# Minibinder variants against coronafacic acid dehydratase

The target was coronafacic acid dehydratase from Streptomyces.

Target sequence: MADTEPRQMGFTEIKEWVRHRYPVNYLDRITDWTPGESLTALFNVSGSLPCLVGHFPERAILPSSSTMMAFAQCGIVLYQLSTRKLRDDEITLMGNSTISSRRILVPGDQITLHISCDRLRDNYLRFTGTAYVDGEVASRVRTSLIRKKVADLGPQLW

Starting binder: NSRRELQELIDDNEDAIEELPDELQRRLGAMMVNLWIEAIRPLDDGAYLLEGTVEANGKTRTVRAIIKDGRLVSAEID

Predicted starting complex, target first:
Amino acid sequence: MADTEPRQMGFTEIKEWVRHRYPVNYLDRITDWTPGESLTALFNVSGSLPCLVGHFPERAILPSSSTMMAFAQCGIVLYQLSTRKLRDDEITLMGNSTISSRRILVPGDQITLHISCDRLRDNYLRFTGTAYVDGEVASRVRTSLIRKKVADLGPQLW
Amino acid sequence: NSRRELQELIDDNEDAIEELPDELQRRLGAMMVNLWIEAIRPLDDGAYLLEGTVEANGKTRTVRAIIKDGRLVSAEID
């Protein structure tokens, strides 16, 4: 059997795993994963990201909320790889979260996002994430995702 | 000391530094804690002073934390 190159998941394939779309789909590539354990992805910070229009007009700095969303998308993929794909009537909700940042993230940065599973249950993933730029830690996150049926979200008030 | 040496000492205390967001979340009773670490510097007694900003419950506050012997010793929120 010939040696297999490490499998990667490209941008188009990621759309099969994550429902987020422009302007909030942040993952460009998934470069490694081990179900139940970990996942690594790439997020390239483009100067054309819509969140940078207002954050800030004179100095484009990626908001921490965008970094958190990118980690959530990593978690959504790892959760499904570790259990099963979400059904059409299911979503994930983010639980209590912390993020700590050690440097700013700016256009031109390539962020390597690594997440590791802290706890996995049938409907639940808790994980720790680390964002790297040029091999240095830029931020860390701790958060969780819970799978729910849309019907169980209570009254529609939108 | 060199920047590399300081970074290595910070890496050696990573667990203690990562305890801080959880401690802040507990103390502030917040669903989301956004901590910005602005500076980490050594103190004369082998401890480290971490200075940062925390955003939680719609408010932004200053944080000063002491890390010693790989443990979070104290955190002050202004």
């Amino acid at each position: 059997m010939a040696d297999t190159e490490p499998r990667q998941m490209g941008f188009t394939e990621i759309k099969e795993w994550v429902r987020h779309r422009y302007p909030v789909n942040y993952l460009d590539r998934i470069t490694d994963w081990t179900p139940g354990e970990s996942l690594t992805a790439l997020f390239n910070v483009s100067g054309s990201l819509p969140c940078l229009v207002g954050h800030f007009p004179e100095r484009a700095i990626l908001p921490s909320s965008s970094t958190m969303m990118a980690f959530a998308q990593c978690g959504i993929v790892l959760y499904q790889l570790s259990t099963r794909k979400l059904r059409d009537d299911e979503i994930t909700l983010m639980g209590n979260s912390t993020i700590s940042s050690r440097r700013i993230l700016v256009p031109g940065d390539q962020i390597t996002l690594h997440i590791s599973c802290d706890r996995l249950r049938d409907n639940y993933l808790r994980f720790t994430g680390t964002a790297y730029v040029d091999g240095e830690v830029a931020s860390r996150v701790r958060t969780s995702l819970i799978r729910k049926k849309v019907a169980d979200l209570g009254p529609q008030l939108w | 000391n060199s920047r590399r040496e300081l970074q290595e000492l910070i890496d050696d205390n990573e667990d203690a530094i990562e305890e801080l967001p959880d401690e802040l979340q507990r103390r502030l009773g917040a669903m989301m804690v956004n901590l910005w670490i602005e500076a980490i510097r050594p103190l004369d007694d082998g401890a480290y002073l971490l200075e940062g900003t925390v955003e939680a419950n719609g408010k932004t506050r200053t944080v000063r934390a002491i890390i010693k012997d790989g443990r979070l010793v104290s955190a002050e929120i202004d």

All structures and binding outcomes here are computed predictions, and none comes from an experiment.

## The binder's first helix and strand

The first variant applied E18D+M31S+E51T to a starting binder that could not be placed reliably on the target. It came out ahead in the prediction and became the baseline. In the helix, Asp18 formed a salt bridge with target Arg140 and a backbone hydrogen bond to Arg142. Loop residue Ser31 paired its backbone with target Ser97, while Thr51 made no lasting contact. The first two changes probably helped anchor the binder, though neither was isolated.

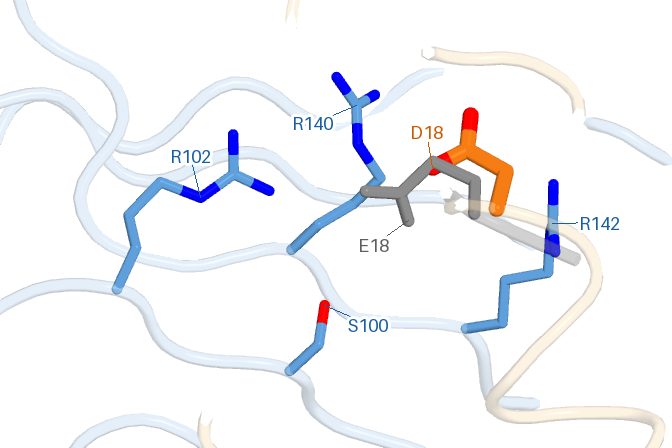
E18D near target Arg140 and Arg142, with the old side chain gray, the new one orange and target residues blue. Each close-up shows one of several predicted models, with close polar atoms joined by dashes; the description keeps to bonds found in a majority of the models.

E14K+L35I+I37K altered Glu14, a salt-bridge partner of target Arg140, and strand residues whose backbones paired with the target at Ile99 and Ser101. Predicted binding weakened greatly, and no dependable pose remained. Lysine may have repelled the arginine, or the strand changes may have disturbed the pairing.

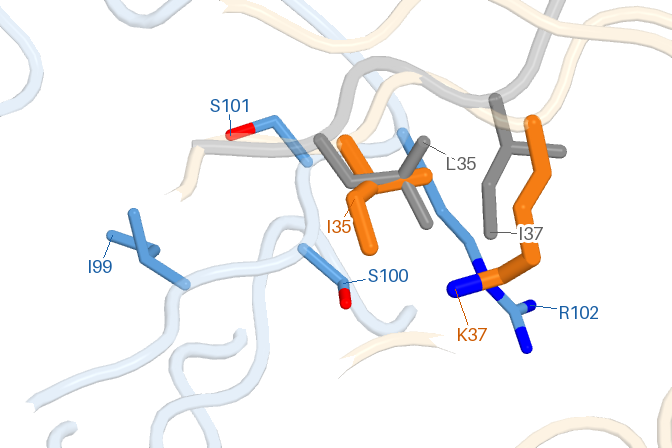
L35I and I37K beside target Ile99 through Arg102.

In E14K+D18E+V33T, both acids facing target Arg140 changed, along with Val33, which paired with target Ser97 and Ile99 and rested on Thr98. This variant fell far behind in the prediction. It had no clear placement, and the repeated charge reversal was a plausible cause.

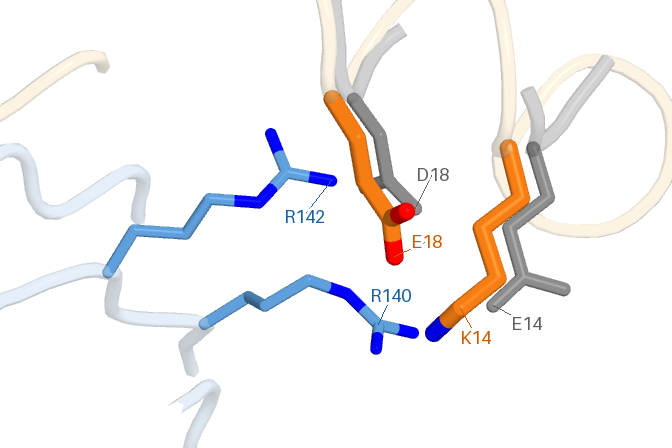
D18E and E14K, overlaid on the baseline pose near target Arg140 and Arg142.

N1S+N34H+E38Q involved one interface residue, Asn34, which hydrogen-bonded to target Ser64 and lay against Ile99. The set was predicted to strengthen binding and was carried forward. His34 kept those contacts and added packing and a hydrogen bond with target Ser101, although Val33 slipped off target Thr98. Since Ser1 and Gln38 made no steady contact, the polar histidine ring was the likeliest contributor.

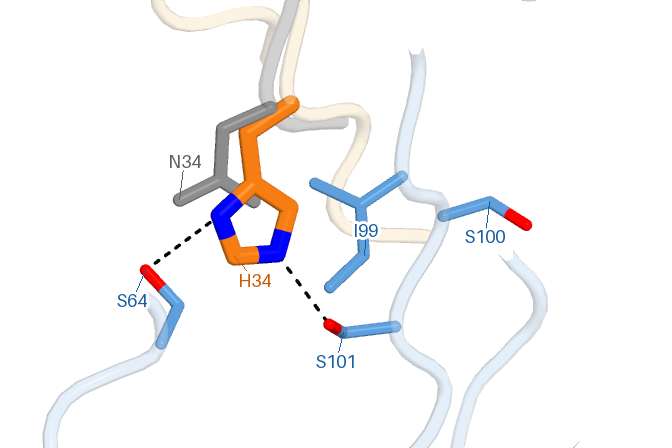
N34H among target Ser64, Ile99 and Ser101.

R4A+I10A+W36Y replaced the unengaged Arg4, Ile10 on target Arg102, and Trp36 on target Ser101 and Ile104. The prediction put it behind the baseline. The binder sat differently, with Ala10 only grazing target Arg102 and Tyr36 against target Ser64, Ser65, Met68 and Ile99. Tryptophan's larger ring may have suited the original site better.

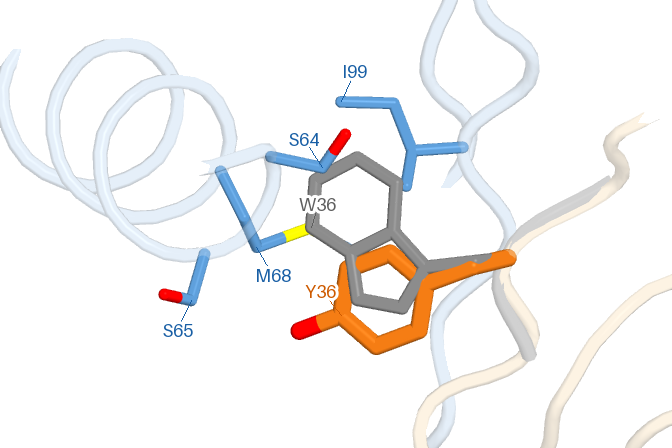
W36Y near target Ser64, Met68 and Ile99, with the old binder overlaid on the new pose.

## The helix face along target Arg102 and Arg140

Q7M+E14K+D18S removed the acids paired with target Arg140 and replaced Gln7, which brushed target Arg102, Glu136 and Val137. It was predicted to weaken binding. In a new pose, Met7 lay against target Ser100 through Arg102, Ser139 and Arg140, while Lys14 and Ser18 scarcely reached target Arg142. The added packing apparently could not repay the lost salt bridges.

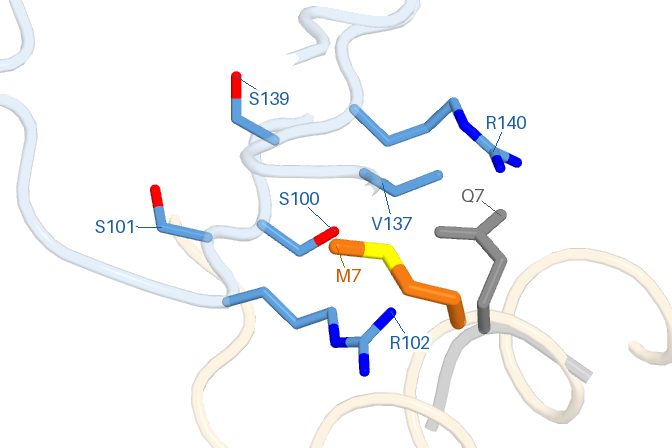
Q7M near target Ser100, Arg102 and Arg140, with the old binder overlaid on the new pose.

Next came L6F+I10A+P21A. Leu6 had no stable partner, Ile10 touched target Arg102, and Pro21 touched target Thr98. Predicted binding strengthened greatly, making this the baseline. Both alanines kept their predecessors' contacts, and target Arg102 gained packing from Phe6, a hydrogen bond from Gln7 and a salt bridge from Asp11. Asp18 also settled against target Arg142. An aromatic ring suits arginine's flat charged group, the smaller Ala10 may have made room, and losing proline may have steadied the helix, but these effects were not separated.

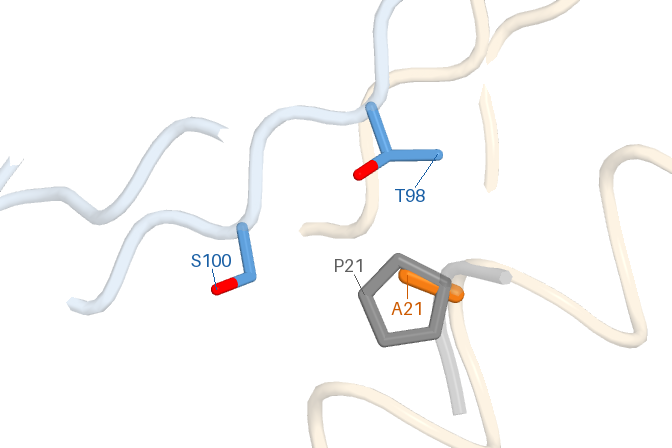
P21A beside target Thr98 and Ser100.

## The strand edge and the neighboring helix

A10E+M32Y+H34S changed Ala10 on target Arg102, Met32 on target Met68, Ser97 and Ile99, and His34 on target Ile99 and Ser101. It came out far behind in the prediction. The pose shifted, with Glu10 hydrogen-bonding to target Ser100, Tyr32 meeting target Gly95, and Ser34 making only faint contact. Losing cover over the nonpolar Met68 and Ile99 of the target probably contributed.

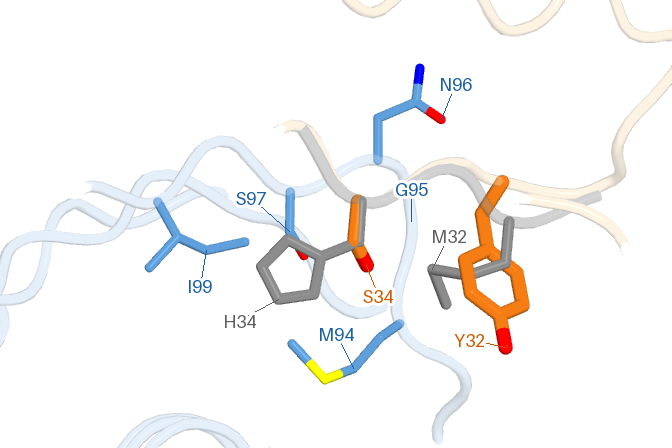
M32Y and H34S near target Gly95, Ser97 and Ile99, with the old binder overlaid on the new pose.

E14W+M32L+L35K altered Met32 again, along with Glu14, now bridging target Arg102 and Arg140, and Leu35, whose side chain covered target Ser100. A large drop in predicted binding followed. No reliable pose emerged, perhaps because the binder lost an acid and gained a lysine while facing an arginine-rich surface.

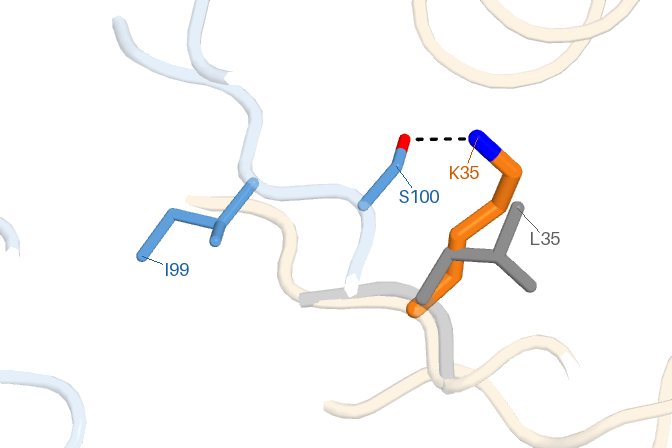
L35K beside target Ile99 and Ser100.

With R3F+Q7R+A21L, the helix exchanged Arg3, salt-bridged to target Glu136; Gln7, hydrogen-bonded to target Arg102 and the Val137 backbone; and Ala21, on target Thr98. Binding was predicted to weaken sharply. The binder's position became uncertain, so charge repulsion at position 7 and crowding at 21 were only possibilities.

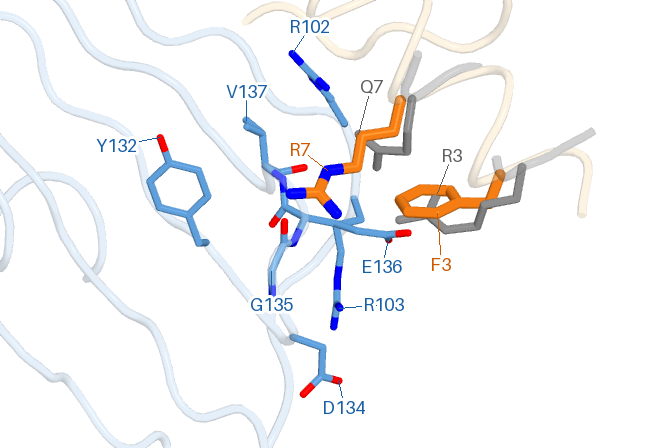
R3F and Q7R, overlaid on the baseline pose near target Arg102, Arg103 and Glu136.

D18E+A21L+S31M enlarged Asp18 on target Arg140 and Arg142, Ala21 on target Thr98, and Ser31, backbone-paired with target Ser97. It trailed far behind in the prediction. Like the starting binder, which also had Glu18 and Met31, it found no convincing pose, suggesting that short side chains fitted this region better.

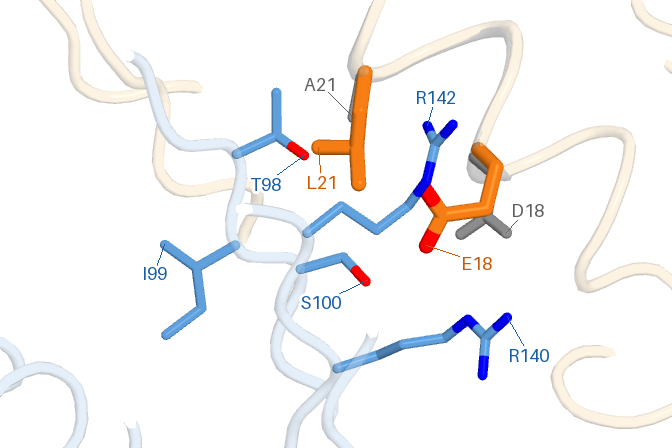
A21L and D18E, overlaid on the baseline pose near target Thr98, Arg140 and Arg142.

D18E+S31M+W36Y combined the same reversions with a change to Trp36, still on target Ser101 and Ile104. Predicted binding was again much weaker. In a shifted pose, Glu18 lacked the salt bridge, Met31 lacked the backbone bond, and Tyr36 moved to target Ser64 and Ile99. Anchors on both helix and strand seemed to loosen together.

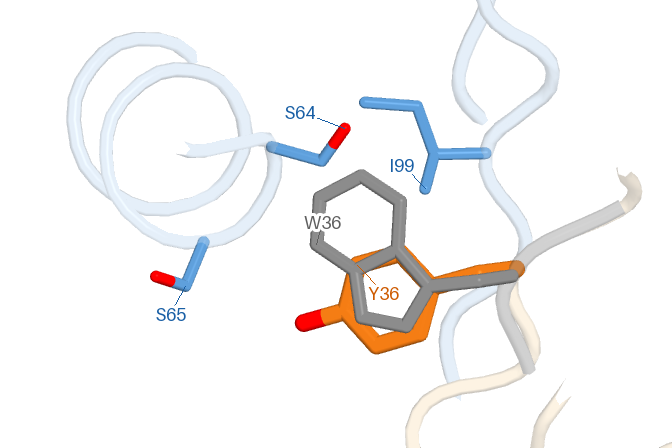
W36Y near target Ser64 and Ile99, with the old binder overlaid on the new pose.

## The target's arginines and the adjoining strand

F6W+D18W+W36S replaced Phe6 on target Arg102, Asp18 at target Arg140, and Trp36 on target Ser101 and Ile104. The prediction placed it far behind. Trp6 still met target Arg102, and Trp18 spread over target Arg140 through Arg142, but Ser36 hardly reached target Ser101. Bulk on the helix probably could not offset the missing charge and strand packing.

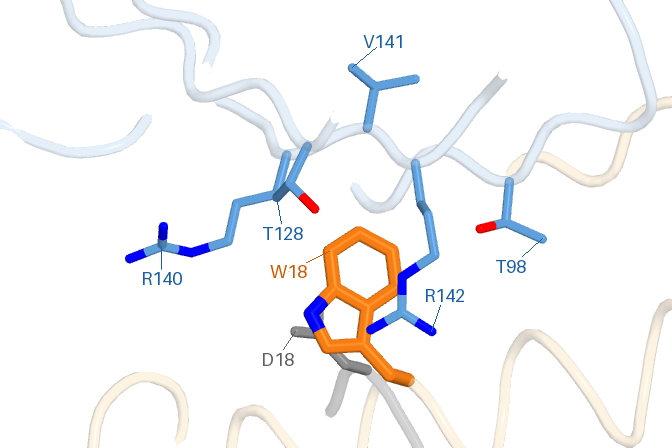
D18W beside target Arg140, Val141 and Arg142.

A10V+D18E+H34N made modest chemical changes to Ala10 on target Arg102, Asp18 at target Arg140, and His34 on target Ile99 and Ser101. They were predicted to weaken binding greatly. Glu18 formed its salt bridge with target Arg142 instead, and Asn34 traded target Ser101 for Ser64. Val10 still touched target Arg102, but binder Gln7 and Asp11 lost their bonds to it, possibly through crowding.

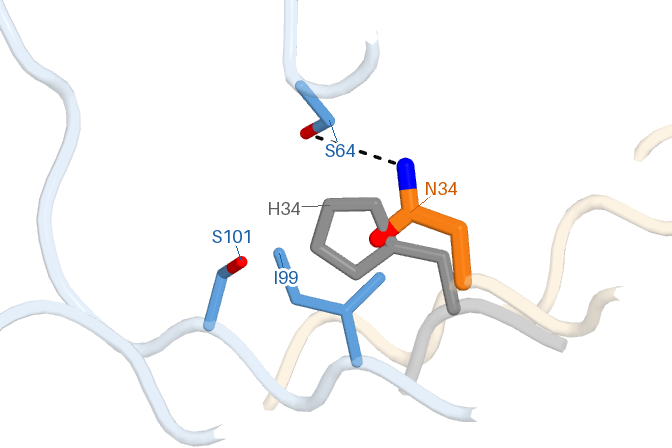
H34N among target Ser64, Ile99 and Ser101.

R3L+D22N+L35Q changed Arg3 and Asp22, salt-bridged to target Glu136 and Arg142 respectively, and Leu35 on target Ser100. This variant came out behind in the prediction. Gln35 preserved the strand pairing and hydrogen-bonded to target Ser100, but Leu3 and Asn22 made little or no contact. The lost charge pairs likely mattered, even though Asp18 picked up a bridge to target Arg142.

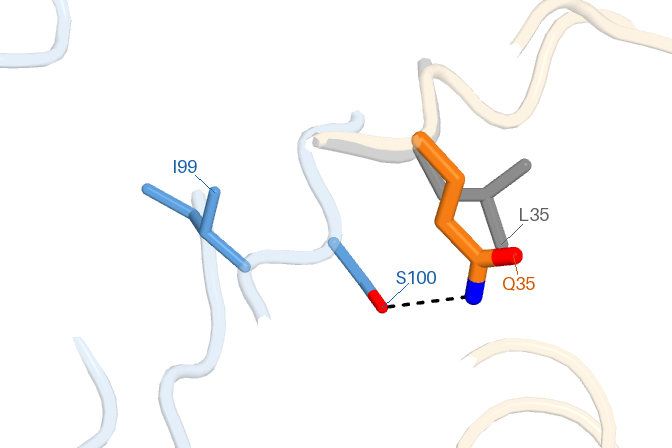
L35Q beside target Ile99 and Ser100.

In Q7M+E14T+W36Y, the outgoing residues were Gln7 and Glu14, both bonded to target Arg102, and Trp36 on target Ser101 and Ile104. Predicted binding fell steeply. The binder adopted another pose, with Met7 against target Ser100, Arg102, Ser139 and Arg140, Thr14 on target Arg142, and Tyr36 again at target Ser64 and Ile99. The replaced residues had probably helped set its orientation.

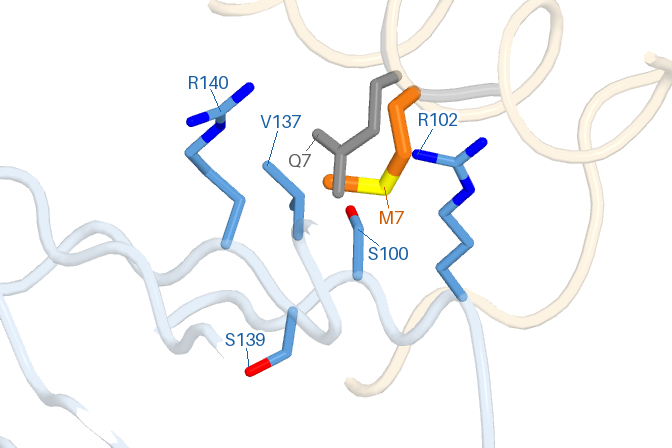
Q7M near target Arg102, Ser139 and Arg140, with the old binder overlaid on the new pose.

A10E+D11G+E14R rearranged the charges around target Arg102, which touched binder Ala10 and formed salt bridges with Asp11 and Glu14. It finished far behind in the prediction. As the pose shifted, Glu10 hydrogen-bonded to target Ser100, Gly11 lost contact, and Arg14 lay against the like-charged target Arg142. An acid at position 10 apparently could not replace those at 11 and 14.

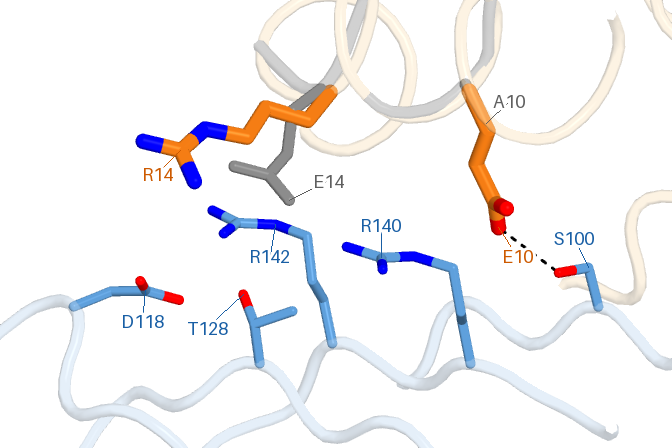
E14R and A10E near target Ser100, Arg140 and Arg142, with the old binder overlaid on the new pose.

Q25A+S31L+L35T changed Gln25, which hydrogen-bonded to the target Ser97 backbone and leaned on Thr98, plus the backbone-paired Ser31 and Leu35. Binding was predicted to be much weaker. The pairing survived, but Ala25 lost the hydrogen bond and Thr35 no longer covered target Ser100, suggesting that backbone pairing needed side-chain support.

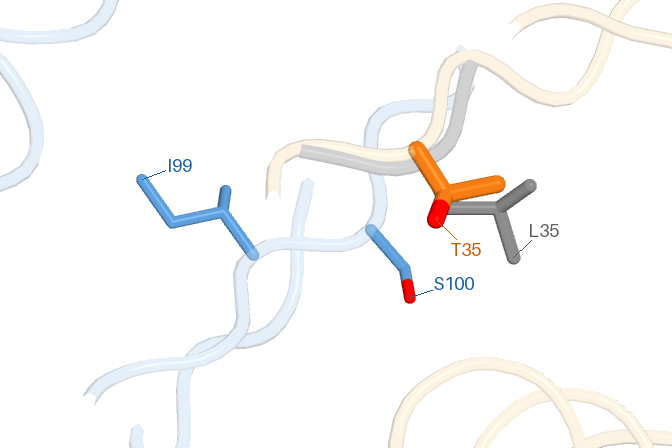
L35T beside target Ile99 and Ser100.

## The whole interface

The best design overall was the baseline reached with L6F+I10A+P21A, which also carried E18D+M31S+E51T and N1S+N34H+E38Q. It came out far ahead of the start in the prediction, with a confidently modelled interface.

Final binder: SSRREFQELADDNEDAIDELADELQRRLGASMVHLWIQAIRPLDDGAYLLTGTVEANGKTRTVRAIIKDGRLVSAEID

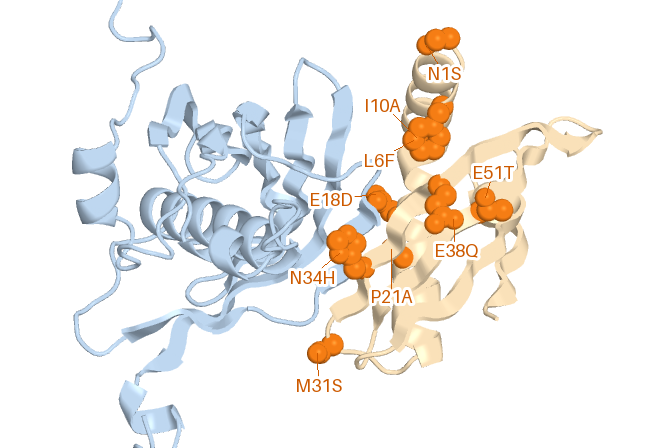
The final complex, with the target pale blue, the binder pale orange and side chains that differ from the start as orange spheres.

The predictions favored an acidic binder helix facing the target's arginines: Asp11 at Arg102, Glu14 between Arg102 and Arg140, the short Asp18 at Arg140, and Asp22 at Arg142. An aromatic Phe6, a polar Gln7 and a small Ala10 surrounded target Arg102, while Arg3 paired with target Glu136. A small Ala21 and a hydrogen-bonding Gln25 suited the area around target Thr98.

They also favored backbone pairing of binder positions 31, 33, 35 and 37 with target Ser97, Ile99 and Ser101, with a small serine at 31. Side chains reinforced it: nonpolar Met32 on target Met68 and Ile99, Leu35 on target Ser100, a hydrogen-bonding His34 at target Ser101, and a broad Trp36 ring reaching target Ile104.

The predictions disfavored removing or reversing the helix's negative charges, enlarging positions 10, 18, 21 or 31, and shrinking positions 34 or 36. Because every variant combined changes, these preferences reflect recurring patterns rather than isolated effects.